# Mutating an antibody Fv against an archaeal acylphosphatase

The target, an archaeal acylphosphatase: MILCKLIASGRVQGVNYRWFVRRQAVALGIRGYVKNLPDGTVEIVAEAESAEVMQKFKAAIARKAKDWGPLSASGGKGPLSVGQKVGPQVETLQTVHEAENKAPAYSSFEIAR

The starting Fv, with its heavy (HC) and light (LC) chains each numbered sequentially: VH: QVQLVQSGAEVKKPGSSVKVSCKASGGNFRDYRISWVRQAPGQGLEWMGWITPYFDTANYAQKFQGRVIITADESSNTAYMELNSLKSEDTAVYYCAKDFDLGGSYDEDDDDGPIDIWGQGTMVTVSS VL: DIVLTQTPLSLPVSLGDQASISCRSSQSLLLSNGYSRLHWYLQKPGQSPKLLIYKASNRASGVPDRFSGSGSGTDFTLKISRVEAEDLGVYFCSQDYETPKITFGAGTKLELK

Structure prediction before any mutation:
């Protein structure tokens, strides 16, 4: 297991970014959490099976919402909901800490408050 | 409406492999999360793994790690499950299934739904 | 790993009876947002499973209101207020709290006396 702590900066609060991050994490089988910080950044703790899965996750959550196209045509939404005029725009995604763990530290991926 | 149609029943010898297909129609295949679940005769349901075609990333149950390969082909909207080194205990109906996508909302507390759409099942019989 | 224990394994009924099925989880399925990741399926003879209840208490589309789910954390109940012939079959609880793993209970067979 690879455990990373990431800090996303930019337009990342109040724009459905935590929901988008969780959706990407679940799709990749990643555990951990995503949380808004008081300084306007977003903290992400991610636990992945491999470095390859972690890199896919980092790439996915650093993208602008419009770069994805429709994220779900079967009834889901991308990070832009009906009536939402601005989406997430990640200026930086910093890896603050990275470690290898032999046992899982998390059971799920949650939006923390 | 999403439909999942699986390949036909198979009879296999011990030690061989089987590859079951699951063709999706409707919706956007690359956004699905496709699980494989099996059911031995008279037994319960056993999750084998899933794939998200967009990420081309599969996750496996520990019991099947090293024996199962789950793949997806976006050009044909088809997911595959290959089980190697077959034993008589692998005799089962194999289902593909898609999770329920609740979609996004302004409420960030919304979660994805569980498996809700199932294929018709593929009977795999392993006998000598 | 999370183990789901269903009781009873066989539930003989007469048509019109109330039926109650229990599912107990070895670990809490409760997310910090207040939802429990516990789901109920019905498998009729010769058919694929069909989703009845998701997130403990939400009826899936097209499921009659005689079906209700309750519980939180580790203890969950599915109730059928008046059993009809179309309700006969095997009921499974399932969890997808533990990422990426999905597990099922052993099943409860609802059958005529």

Every structure and outcome here comes from prediction, and no affinity was measured.

## HC T57S

HC T57, in CDR-H2, rested against the target's L28 and hydrogen-bonded to K56, both helical residues. With serine there, the variant underperformed the starting design in silico by a wide margin. No reliable binding pose emerged. Serine keeps the hydroxyl but lacks the methyl group, so the loss may reflect weaker packing against L28.

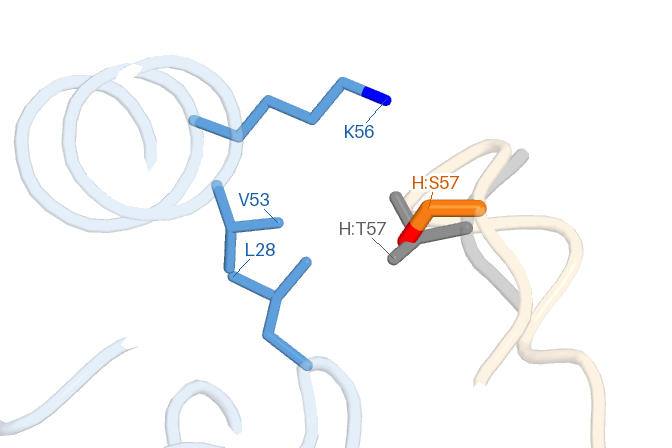
HC T57S laid onto the earlier pose near L28, V53 and K56, with the old side chain gray, the new one orange and target residues blue. Each close-up shows one of several predicted models, with close polar atoms joined by dashes; the description keeps to bonds found in a majority of the models.

## LC S32Y

In CDR-L1, LC S32 hydrogen-bonded to the target's E110 through both backbone and side chain. The tyrosine variant heavily underperformed in silico, and its placement on the target was uncertain. Tyrosine carries its hydroxyl much farther from the backbone, which probably suits this close-range interaction poorly.

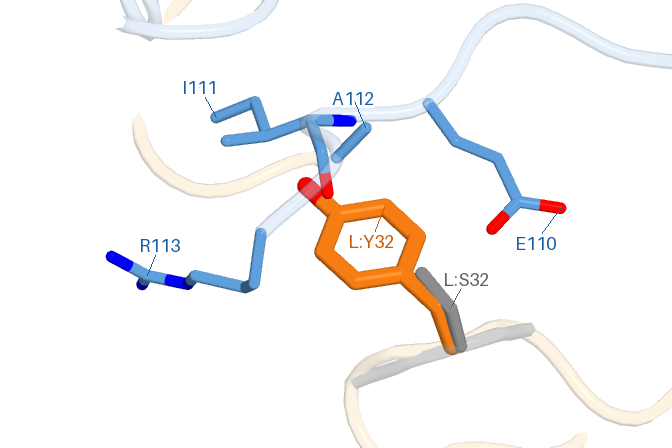
LC S32Y laid onto the earlier pose beside target residues E110, I111 and R113.

## LC L31S

Next door, LC L31 lay against the same target glutamate, E110. Substituting serine gave a variant that badly underperformed in silico. The prediction did not settle on a complex. Glutamate has a nonpolar stem beneath its charged tip, and serine may be too short to cover it.

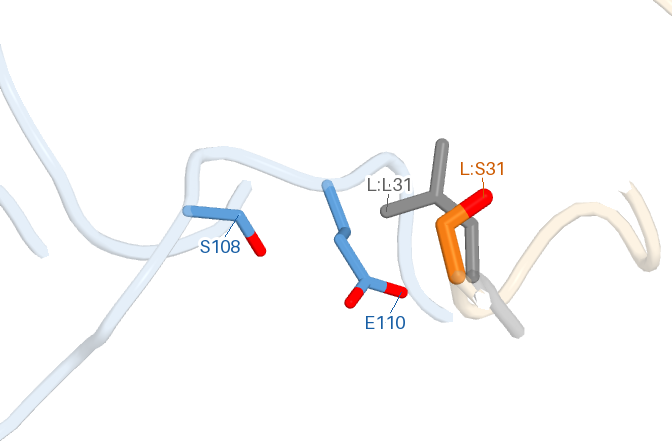
LC L31S laid onto the earlier pose, with the target's S108 and E110.

## LC L31T

Threonine was also tried in place of LC L31 and its contact with the target's E110. In silico, this variant underperformed severely as well, again without a trustworthy pose. Both small polar replacements pointed to a need for leucine's reach or hydrophobicity. The starting design remained the running best.

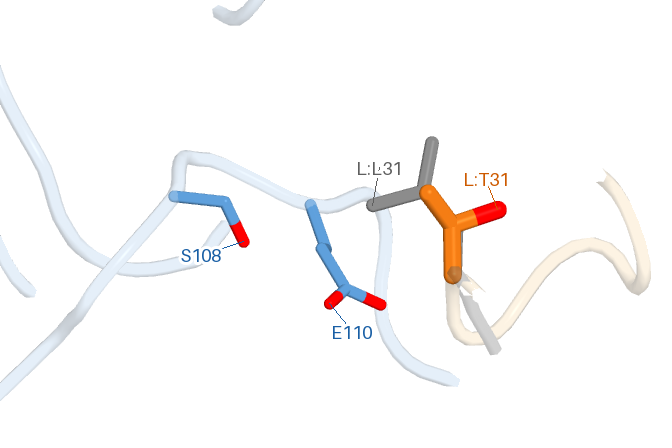
LC L31T laid onto the earlier pose next to the target's S108 and E110.

## HC G103Y

HC G103, in CDR-H3, only grazed the target's W19 and the loop from G75 to K77. The tyrosine variant outperformed the starting design in silico and became the running best.

The new ring packed against the target's W19, L71 and S72. Elsewhere, HC W50 gained a hydrogen bond to the backbone of A27, HC Y54 packed against R63, and HC F55 against K56. Filling the space beside glycine may have helped, though so may these more distant adjustments.

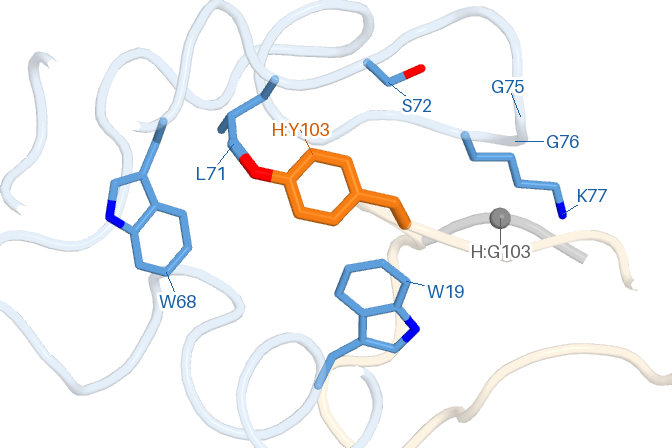
HC G103Y among target residues including W19, L71, S72 and K77.

## HC Y54M

HC Y54, in CDR-H2, now both leaned on and hydrogen-bonded to R63, a target loop residue. Methionine at this position underperformed the running best by a long way in silico. It hardly reached R63, and although a few contacts appeared elsewhere, others vanished, including HC F55's packing on K56. Methionine is a poor hydrogen-bond acceptor, which likely made it a weak partner for arginine.

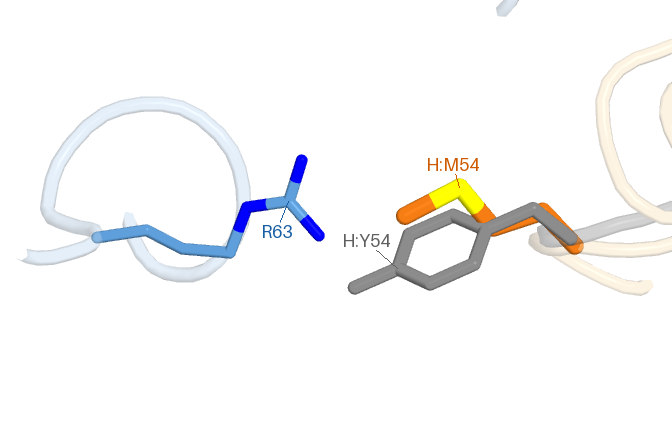
HC Y54M beside the target's R63.

## HC F55I

The neighboring HC F55 spread across the target's helical residues Q24, A27, L28, K56 and A60, with a backbone hydrogen bond to K56. The isoleucine variant underperformed in silico. Of those partners it kept only L28, and HC Y103 also lost contact with L71. Hydrophobicity alone seemed insufficient, since a broad ring can span a patch that a compact, branched side chain cannot.

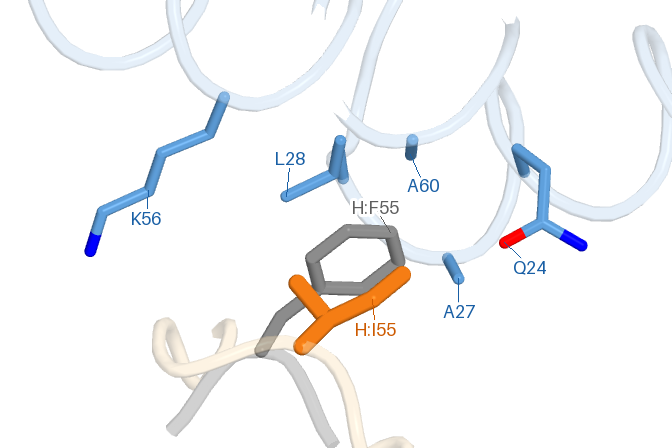
HC F55I with the target's Q24, A27, L28, K56 and A60.

## HC Y54K and HC D112S

This variant paired lysine at HC Y54, the partner of the target's R63, with serine at HC D112. That CDR-H3 aspartate touched the target's W19 and R23, forming a hydrogen bond with the first and a salt bridge with the second.

Together the mutations greatly underperformed in silico, leaving no dependable pose. One put a positive charge near an arginine and the other removed a negative charge from beside one. Either could have hurt, and their effects could not be separated.

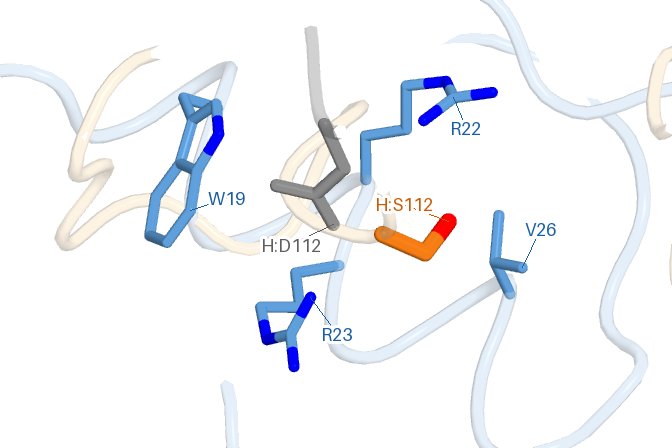
HC D112S laid onto the earlier pose near the target's W19, R22, R23 and V26.

## HC Y54F

Phenylalanine removed just the hydroxyl from HC Y54, which packed against and hydrogen-bonded to the target's R63. Even so, the variant underperformed sharply in silico. The ring made only faint contact with R63, and HC W50 lost its bond to the backbone of A27. Like methionine and lysine, phenylalanine offers no good acceptor, suggesting that tyrosine's oxygen held this part of the interface in place.

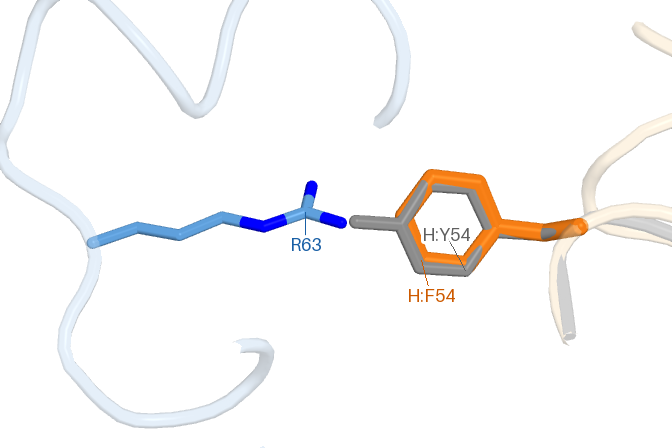
HC Y54F next to the target's R63.

## LC P100F

LC P100, in CDR-L3, sat against G29 in a target loop. Phenylalanine here outperformed the running best in silico, and the variant took its place, carrying HC Y103 along.

The ring packed against the target's R31 and S107, and the pose shifted. HC R33 and HC T52 gained hydrogen bonds to the backbones of V26 and A27, respectively, while HC W50 lost its contacts with those residues. An aromatic face can lie well along arginine, but the repositioning may have mattered just as much.

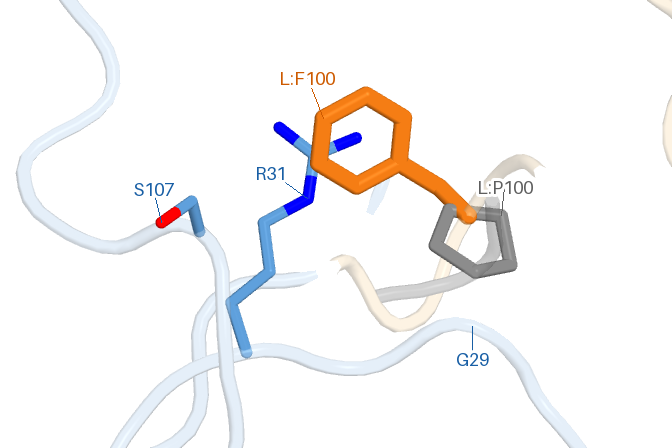
LC P100F with the target's G29, R31 and S107.

## HC D101E

In the shifted pose, HC D101 in CDR-H3 hydrogen-bonded through its backbone to the target's R23. Lengthening it to glutamate produced a variant that underperformed dramatically in silico, with no credible arrangement of the complex. The known contact does not explain this, because glutamate retains both the backbone and the charge.

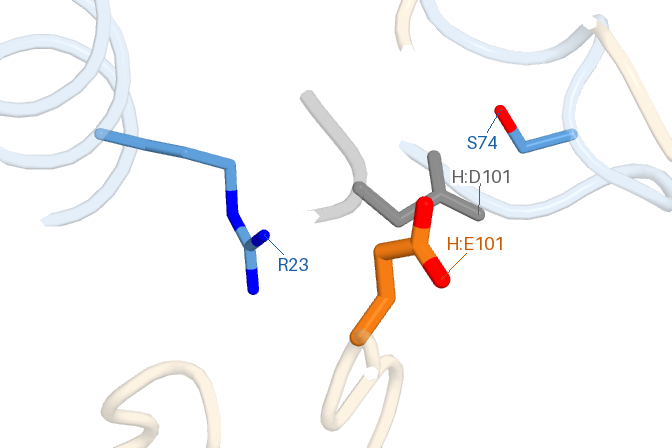
HC D101E laid onto the earlier pose near the target's R23 and S74.

## HC D107S and LC T99L

HC D107, in CDR-H3, merely brushed the target's W19. LC T99, in CDR-L3, was far more involved: it touched the target's V26, G29, S108 and F109 and hydrogen-bonded to the backbones of I30 and S107. Changing them to serine and leucine, respectively, gave a variant that underperformed in silico.

HC S107 had no consistent partner. LC L99 kept the packing on V26 and S108 but lost the hydrogen bonds, and LC F100 traded the target's S107 for G29. Losing threonine's hydroxyl is a plausible cause, although neither mutation was tested alone.

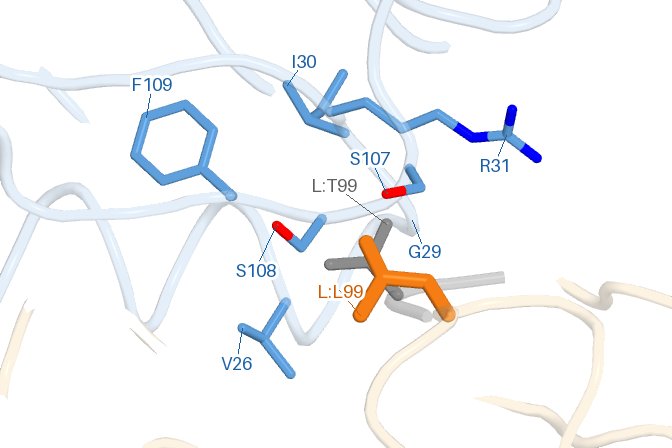
LC T99L among the target's V26, G29, I30, S107, S108 and F109.

## HC T57V and HC Y103M

Valine replaced HC T57, which packed against the target's L28 and hydrogen-bonded to K56. Methionine replaced HC Y103, which by now lay against the target's F20 and L71 and hydrogen-bonded to R63. The pair outperformed the running best in silico, and both mutations were carried forward.

HC V57 packed against L28 and K56, whereas HC M103 only skimmed R23, R63 and K77. HC L102 gained a backbone hydrogen bond to R23, and HC D111 lost a salt bridge with R22. Valine shares threonine's branched shape, which serine lacks, so shape may matter more than the hydroxyl there. Tyrosine's contacts at HC 103 were evidently dispensable in this combination, but neither mutation could be credited alone.

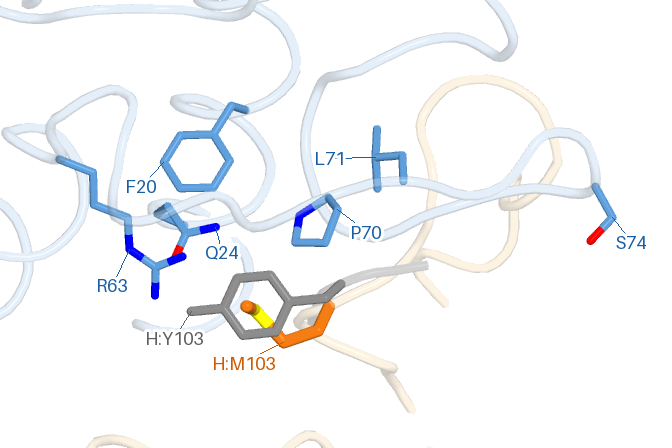
HC Y103M near target residues including F20, Q24, R63 and L71.

## HC Y106E

HC Y106, in CDR-H3, nestled against the target's N16, W19 and P79, and its backbone hydrogen-bonded to that of G78. In silico, the glutamate variant underperformed the running best. The new residue held no lasting contact with the target. Tryptophan and proline both pair well with aromatic rings, and a flexible, charged side chain was probably a poor substitute.

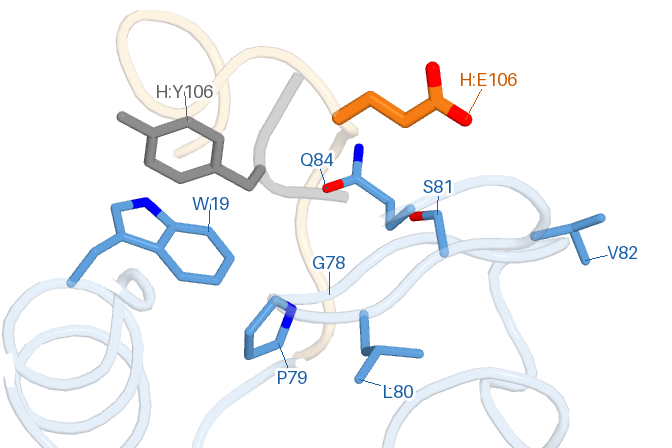
HC Y106E with target residues including W19, G78, P79 and S81.

## HC T52I and LC Y97N

HC T52, in CDR-H2, hydrogen-bonded to the backbone of the target's A27, while LC Y97, in CDR-L3, packed against and hydrogen-bonded to S108. With isoleucine and asparagine in their respective places, the variant fell far short, underperforming in silico.

HC I52 touched A27 without the hydrogen bond, and LC N97 made no stable contact. The pose moved, giving HC D31 a salt bridge with R63 but separating HC V57 from L28 and LC L31 from E110. Losing either polar anchor could have contributed.

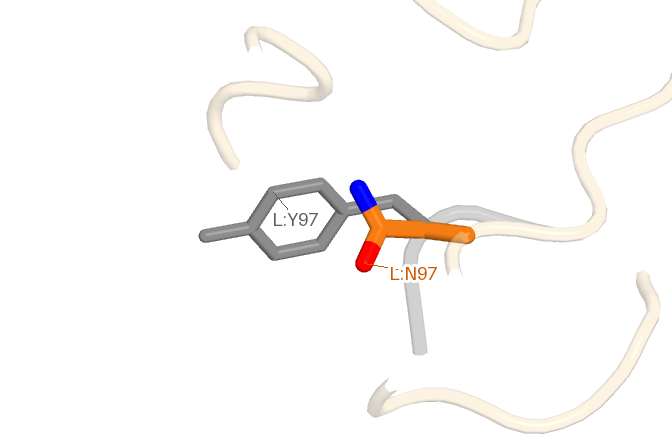
LC Y97N, with the old binder laid onto the new pose and no target residue close enough to draw.

## HC T52I

Here isoleucine alone replaced HC T52, the residue bonded to the backbone of the target's A27. This variant also underperformed by a large margin in silico. Packing again took the place of the hydrogen bond, and HC L102 lost its backbone bond to R23. The mutation was thus enough to do serious damage, probably because isoleucine cannot satisfy a polar backbone group. The separate effect of LC Y97N stayed unknown.

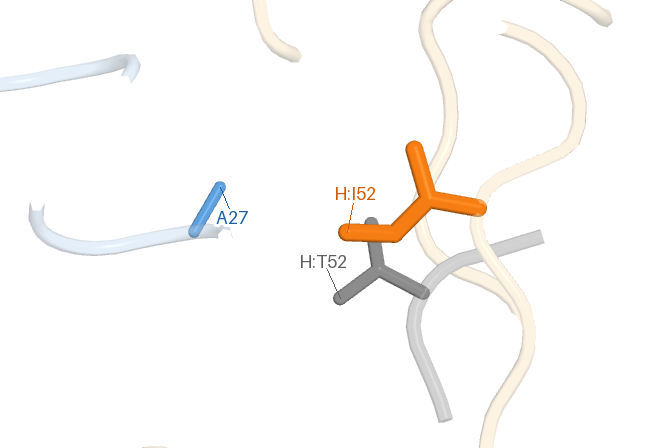
HC T52I beside the target's A27.

## The resulting design

The overall best carried HC T57V, HC G103M (by way of tyrosine) and LC P100F. It far outperformed the starting design in silico and had a confidently predicted interface.

Its sequence: VH: QVQLVQSGAEVKKPGSSVKVSCKASGGNFRDYRISWVRQAPGQGLEWMGWITPYFDVANYAQKFQGRVIITADESSNTAYMELNSLKSEDTAVYYCAKDFDLMGSYDEDDDDGPIDIWGQGTMVTVSS VL: DIVLTQTPLSLPVSLGDQASISCRSSQSLLLSNGYSRLHWYLQKPGQSPKLLIYKASNRASGVPDRFSGSGSGTDFTLKISRVEAEDLGVYFCSQDYETFKITFGAGTKLELK

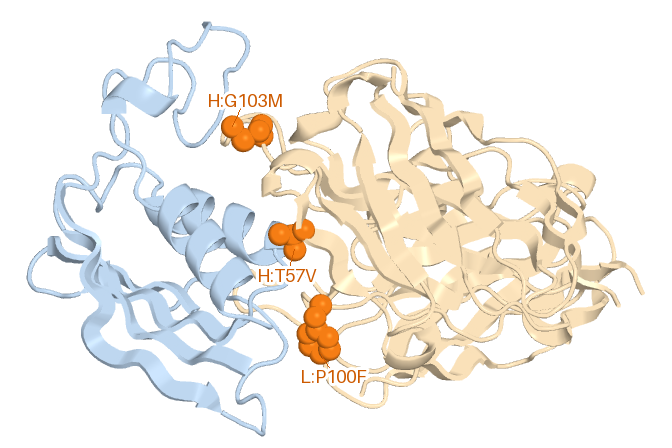
The whole final complex, with the target pale blue, the binder pale orange and side chains that differ from the start as orange spheres.

## What this target wants from a binder

The predictions favored a CDR-H2 that mixed precise polar contacts with nonpolar coverage. That meant threonine at HC 52 for the backbone of the target's A27, tyrosine at HC 54 for R63, phenylalanine at HC 55 across L28, K56 and A60, and a branched residue such as valine at HC 57.

In CDR-H3, they favored an aromatic HC 106 against the target's W19 and P79, and aspartate over glutamate at HC 101. The final model also placed HC F100 on the helix bearing R23, HC D112 in a salt bridge with R22, and HC D107 against S81 and V82, though none of these was tested alone.

On the light chain, the preference was for leucine at LC 31 and a small serine at LC 32 beside the target's E110, with phenylalanine at LC 100 against R31 and S107. LC Y97 and LC T99 supplied further hydrogen bonds, but were changed only in pairs with other mutations.

The predictions argued against removing the hydroxyl at HC 52 or HC 54, shrinking LC 31, HC 55 or HC 57, adding bulk at LC 32, and putting glutamate at HC 106. Even conservative mutations were costly in the models, while the mutations that lasted all introduced nonpolar side chains.